Antibody Fv variants against an actinomycete cold shock protein

The target was a CspA-family cold shock protein from Actinomycetes: MEHIGEPGRPEWIAGRVRQWRGDEGWGVIDSEATPGGCWCHFSAIQAEGYRELRDGEVVEFSFEKVEQDGWPFRAIAVQRMGPDISPDRL

Starting Fv, numbered sequentially along each chain: VH: EVQLVQSGAEVKKPGASVKVSCKASGYDFTLFDMHWVRQAPGQGLEWIGGILPLFGKTIYRRKFQGRVTMTADTSTSTVYMELSSLRSEDTAVYYCARRGFMGLLYWGQGTLVTVSS VL: DVQVTQSPSSLSASVGDRVTITCRSSQSLLSVTGGYRYSWYLHKPGKAPQLLIYEASNRYSGVPDRFSGSGSGTDFTLTISSLQPEDFATYYCMQDLLYPFTFGQGTKVEIK

Predicted complex (target, then binder):
Amino acid sequence: MEHIGEPGRPEWIAGRVRQWRGDEGWGVIDSEATPGGCWCHFSAIQAEGYRELRDGEVVEFSFEKVEQDGWPFRAIAVQRMGPDISPDRL
Amino acid sequence: EVQLVQSGAEVKKPGASVKVSCKASGYDFTLFDMHWVRQAPGQGLEWIGGILPLFGKTIYRRKFQGRVTMTADTSTSTVYMELSSLRSEDTAVYYCARRGFMGLLYWGQGTLVTVSS
Amino acid sequence: DVQVTQSPSSLSASVGDRVTITCRSSQSLLSVTGGYRYSWYLHKPGKAPQLLIYEASNRYSGVPDRFSGSGSGTDFTLTISSLQPEDFATYYCMQDLLYPFTFGQGTKVEIK
């Protein structure tokens, strides 16, 4: 079993944005690997344009176990999965 | 030990569909994205798309949009890739690969799909 | 989309030769973490691709020392310092910084 979130061992895992606070430039990502929530600053977002996320957005992210503003985890990098594209289009 | 085991070779006629499976073991299936890559004869590797199994979130290369469907069954730790409206140029070996920090480290053994009239 | 151009498309070399393969991306592959989302793969007929180098320069566990990766920004190089008979394969670079993920066209290494 791979160790996830240990120091010096970043890993890219699945998460979902709980809430993005666009006017403040941060939000929280939820994942089973980050119980309690993972704080994410906009500078961690890997994007070509404006660095923001949306509530409920599915992302791939890496994190560290470092408390930030009361959240037990902090995002290192967040990769968006592009536009929302369903497996089939009716 | 991480393993990805794919379904067997398929022979299809143009216009048909094919569904390839990839059964994963040895890691937390829901935490890692799974990708499909193919290689047609005489061609290089081509990324088709990917899926995050926990959420069923998919993303496809635009040329396959509308013809490919990826799904995941978390109860069996299996992802599926279905390609419809097959043409001869879809003849290829199809691989599943699990992505992580190191990129595409773990690969299935490949599934040959042959499309011939 | 990020384009990745690999060269040469093929080469012939003798055992013991130093081999250099290059990839160029249409934009920087530097991630927000300061690492490069760029990897190299070896592919032989009938087998799955095998990871050689990740994050531009890190050798995957068990990969022989003769393989090394280097580069930054948009220009990346795979070097085989002393080609061995088992290195006869096709090599690919790949970026996974941004969707869609893209491979280089491949470099077929043939032994003279």

All structures and binding effects described here were predicted by a model, and none was measured experimentally.

Round 1 combined VH F55D with VL V32M, and the predicted effect was strongly negative. VH Phe55 had rested against target Arg16 and Val58, and VL Val32 against target Ala44, Gln46 and Ala77. The variant could not be placed reliably, and the loss could not be assigned to either change alone. The starting Fv remained the working design.

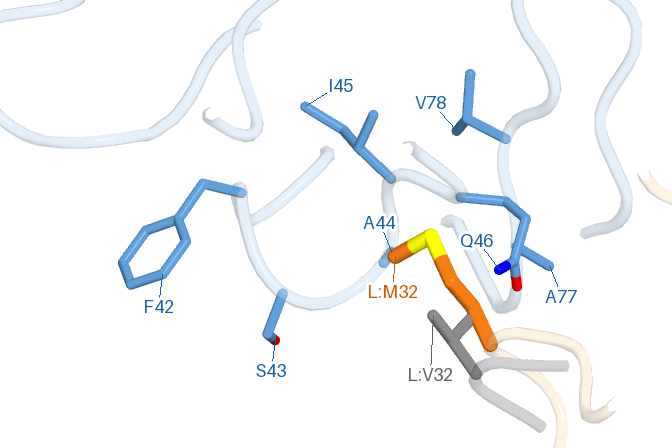
VL V32M overlaid on the earlier pose near target Ala44, Gln46 and Ala77, with the old side chain gray, the new one orange and target residues blue. Each close-up shows one of several predicted models, with close polar atoms joined by dashes; the text goes by what most predictions agree on, which may be fewer bonds.

In round 2, VL Q27E had a strongly negative predicted effect. VL Gln27 had hydrogen-bonded to target Glu48, whereas the variant had no dependable pose. Replacing the amide with an acid probably turned that bond into a repulsion.

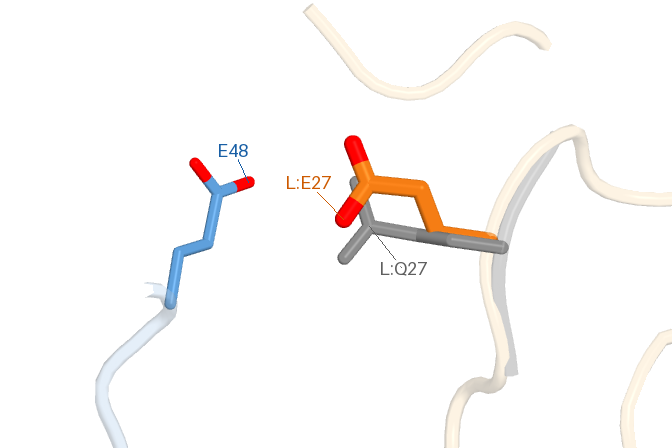
VL Q27E overlaid on the earlier pose beside target Glu48.

Round 3 tried VH L52D, with a negative predicted effect. The leucine had touched target Ala14, Val58, Glu60 and Met81. The Fv now docked differently, with the aspartate against target Ile85 and hydrogen-bonded to Ser86. An acid probably fitted poorly in the original, largely nonpolar patch beside a glutamate.

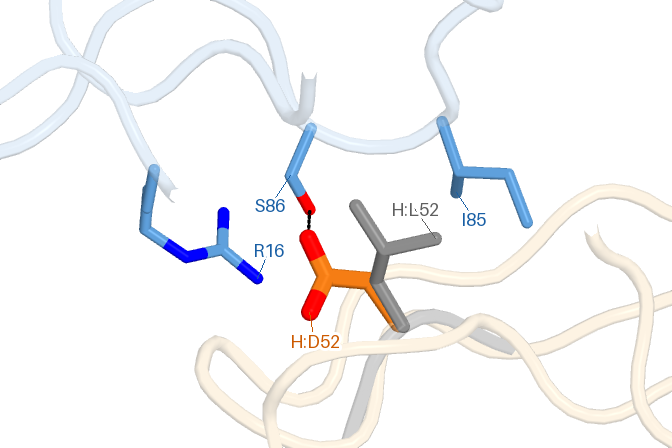
VH L52D near target Arg16, Ile85 and Ser86, with the old binder superimposed on the new pose.

For VL L97N in round 4, the predicted effect was strongly negative. VL Leu97 had lain against target Gln46 and made a backbone hydrogen bond to Gln79. No reliable complex emerged with asparagine, suggesting that the nonpolar side chain helped seat this loop.

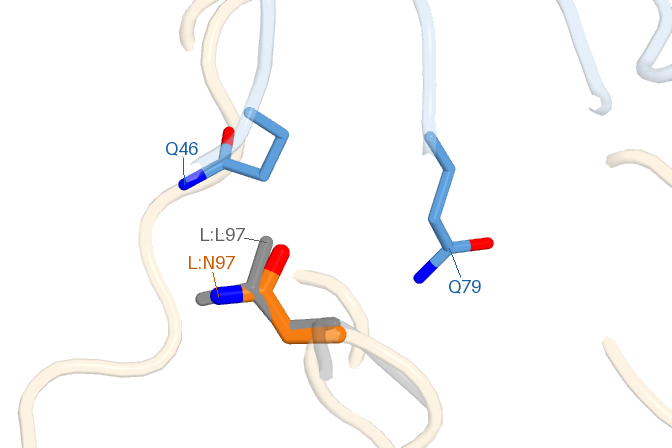
VL L97N overlaid on the earlier pose near target Gln46 and Gln79.

Round 5 paired VH T58I with VL T33N, and the predicted effect was sharply negative. VH position 58 had no consistent target contact before or after. VL Thr33 had touched target Ile76, while the asparagine, in a different pose, hydrogen-bonded to the backbone of target Glu11 and Phe63. Those bonds apparently did not compensate, though neither change was tested separately.

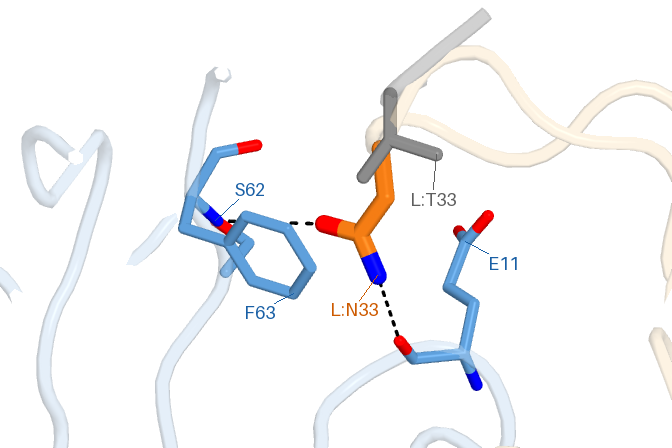
VL T33N near target Glu11, Ser62 and Phe63, with the old binder superimposed on the new pose.

VL V32S, in round 6, gave a large negative predicted effect. The valine had nestled among target Ala44, Gln46 and Ala77, with a backbone hydrogen bond to Gln46. The variant could not be positioned with confidence, perhaps because serine was too small and polar for that niche.

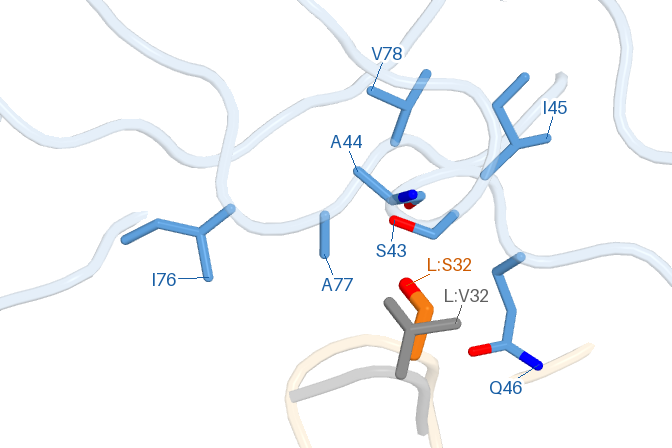
VL V32S overlaid on the earlier pose near target Ala44, Gln46 and Ala77.

Round 7 tested VH K57A, and the predicted effect was about neutral. Alanine kept the lysine's contact with target Val58 but not with Met81, and VL Asp96 lost its backbone hydrogen bond to target Gln79. The lysine's length and charge thus seemed dispensable, but the change was not kept.

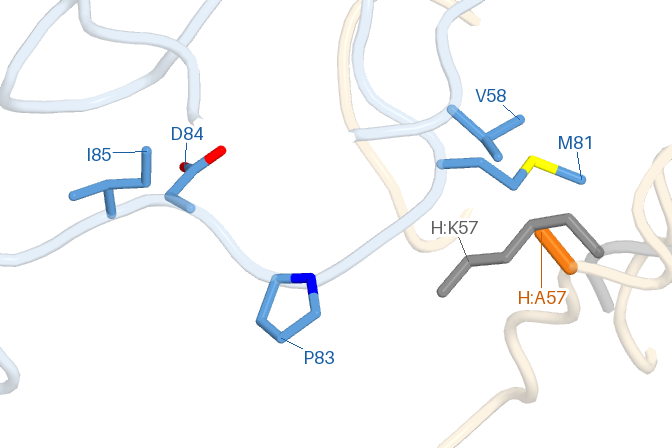
VH K57A with target Val58, Met81 and Asp84.

In round 8, the predicted effect of VH G100T was positive. The glycine had only grazed target Glu11 and Trp12, and the threonine made no lasting contact, while neighboring VH Phe101 lost its packing against both residues. The contacts did not explain the gain, although threonine may have stiffened the loop. The change entered the working design.

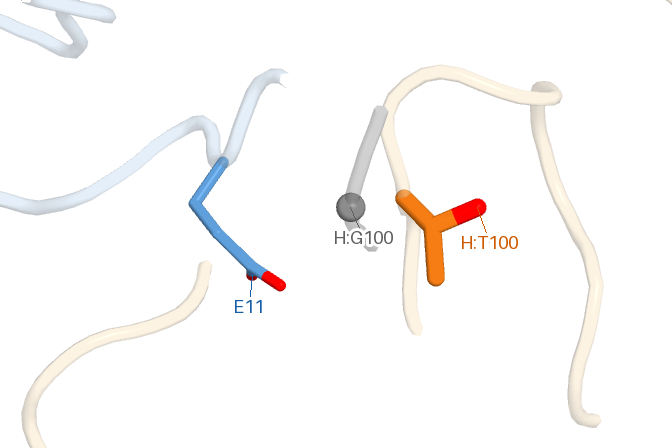
VH G100T with target Glu11.

Round 9 introduced VL V32F, whose predicted effect was strongly negative. Phenylalanine kept the backbone bond to target Gln46 but touched Ile45 and Arg51 in place of Ala44 and Ala77. VL Tyr99 also lost contact with target Gln79. Taken with the serine result, this suggested a niche sized for a compact nonpolar residue.

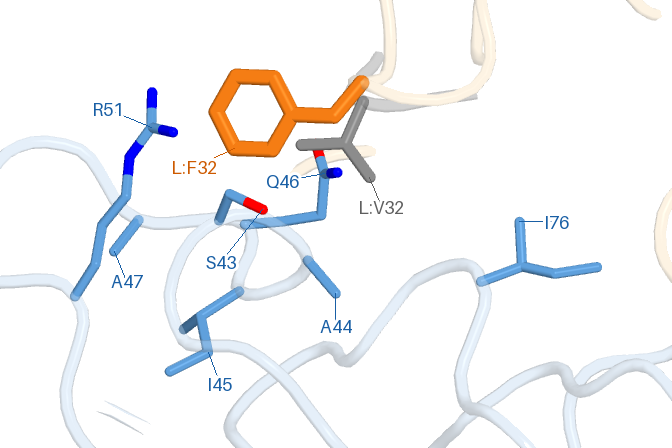
VL V32F with target Ala44, Ile45, Gln46 and Arg51.

With VL Y99F in round 10, the predicted effect was negative. The ring still met target Gln79 and Met81, but the hydrogen bond to Glu60 and the contact with Arg80 disappeared. The tyrosine hydroxyl therefore appeared to contribute something that ring packing could not supply.

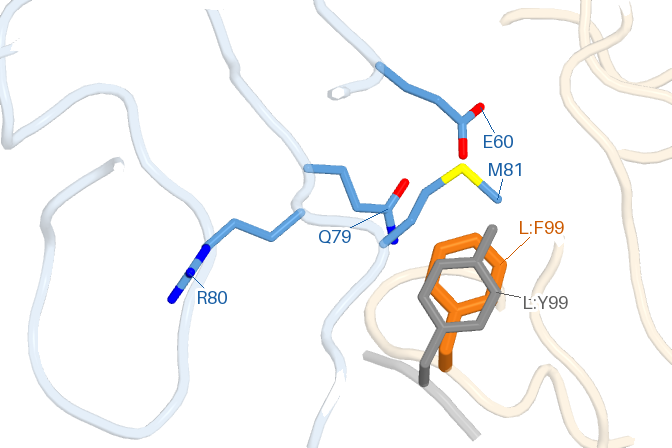
VL Y99F with target Glu60, Gln79, Arg80 and Met81.

Round 11 tried VH D33T, and the predicted effect was positive. The aspartate had held a negative charge close to target Glu60. Threonine hydrogen-bonded to that glutamate and also touched target Met81, so the gain plausibly came from trading repulsion for attraction. Elsewhere, VH Arg98 formed a salt bridge with target Glu2, and VH Phe55 lost contact with target Ala14. The change was carried forward.

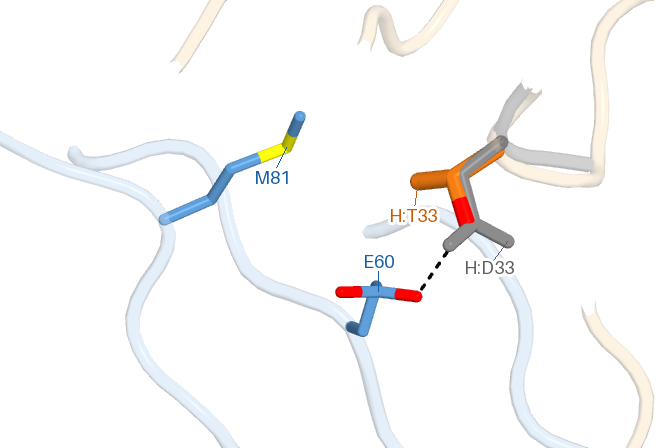
VH D33T with target Glu60 and Met81.

VH R99Y followed in round 12, with a strongly negative predicted effect. VH Arg99 had formed a salt bridge with target Glu60 and a hydrogen bond with Gln79. The variant yielded no trustworthy pose, probably because a rigid, uncharged ring could not replace that pairing.

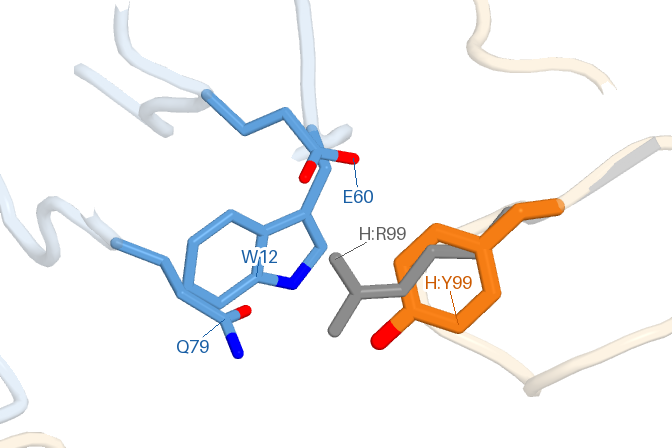
VH R99Y overlaid on the earlier pose near target Trp12, Glu60 and Gln79.

In round 13, VH F101M left predicted binding essentially unchanged. Phenylalanine had lain against target Arg9 and Glu11, whereas methionine lay along Pro10, Glu11 and Trp12. Both made a backbone hydrogen bond to Glu11, and either large nonpolar side chain seemed adequate. The working design kept phenylalanine.

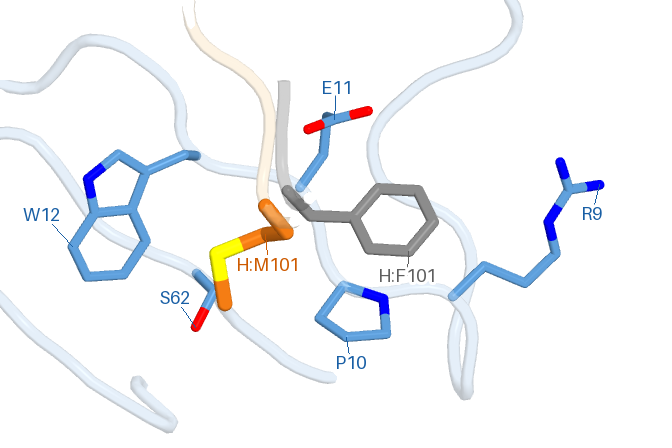
VH F101M with target Arg9, Pro10, Glu11 and Trp12.

Round 14 combined VH T30A with VL G35D, for a positive predicted effect. VH Thr30 had brushed target Ala14 and Glu32, and the alanine brushed only Ala14. VL position 35 made no persistent contact in either form. VH Leu54 and Phe55 both gained packing against target Ala14, which may have helped, but neither change could be credited alone. Both joined the working design.

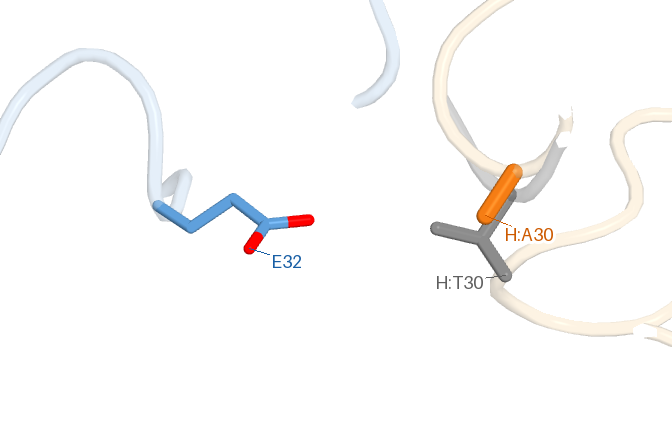
VH T30A with target Glu32.

The predicted effect of VH F32W in round 15 was negative. Tryptophan retained the phenylalanine's contacts with target Glu11 and Ile13 and added Trp12. The contacts alone did not account for the decline, though the larger ring may have been harder to accommodate.

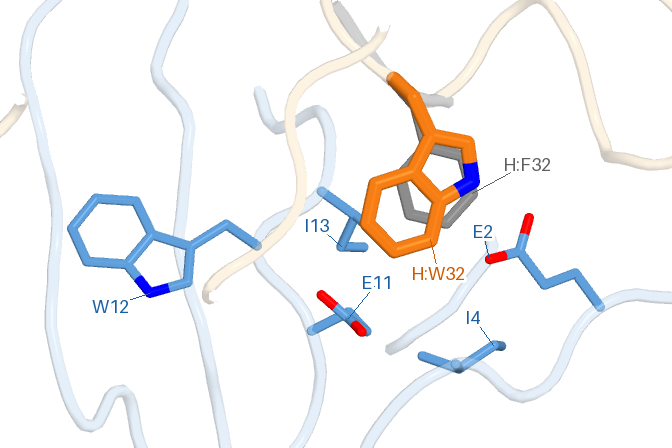
VH F32W with target Glu11, Trp12 and Ile13.

Round 16 paired VH T33R with VL D96S, and the predicted effect was negative. The arginine replaced the threonine's hydrogen bond to target Glu60 with a salt bridge, and VL Ser96 kept the backbone bond to target Gln79. However, VL Val32 lost contact with target Ala77, as did VL Leu98 with target Gln46, while VL Arg37 gained contact with target Trp12. Another arginine near Glu60 may have crowded the site, but the serine could equally have been responsible. Neither change was kept.

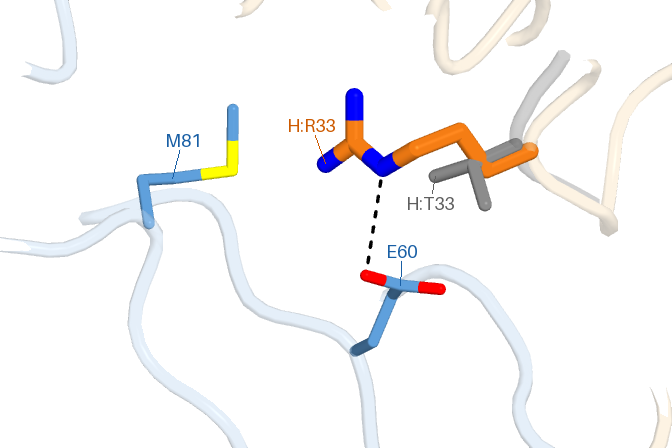
VH T33R with target Glu60 and Met81.

The best design overall was the working design from round 14, carrying VH T30A, D33T and G100T together with VL G35D. Its predicted binding was far better than that of the starting Fv, and its interface was modelled with confidence.

Final sequence: VH: EVQLVQSGAEVKKPGASVKVSCKASGYDFALFTMHWVRQAPGQGLEWIGGILPLFGKTIYRRKFQGRVTMTADTSTSTVYMELSSLRSEDTAVYYCARRTFMGLLYWGQGTLVTVSS VL: DVQVTQSPSSLSASVGDRVTITCRSSQSLLSVTGDYRYSWYLHKPGKAPQLLIYEASNRYSGVPDRFSGSGSGTDFTLTISSLQPEDFATYYCMQDLLYPFTFGQGTKVEIK

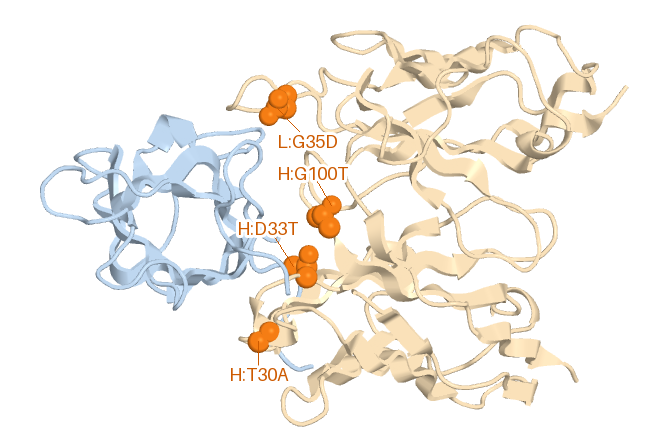
The whole final complex, with the target pale blue, the binder pale orange and side chains that differ from the start as orange spheres.

Overall, the predictions favored a binder that surrounded target Glu60 with complementary partners: a positive charge from VH Arg99 and hydroxyls from VH Thr33 and VL Tyr99. Target Glu48 was better served by a neutral hydrogen-bond donor, VL Gln27, than by an acid. Around these polar contacts, the predictions favored well-fitted nonpolar side chains, with VH Leu52 near target Ala14 and Met81, VL Leu97 against target Gln46, and compact VL Val32 among target Ala44, Gln46 and Ala77. VH Phe55 covered target Arg16 and Val58, although its contribution was never isolated. Threonine was preferred to glycine at VH 100, while VH 57 tolerated alanine and VH 101 tolerated methionine.

The predictions disfavored acids at VH 33, VH 52 and VL 27, all positions that faced target glutamates. They also disfavored small polar replacements at VL 32 and VL 97, extra bulk at VL 32 and VH 32, and removal of either the VH Arg99 charge or the VL Tyr99 hydroxyl.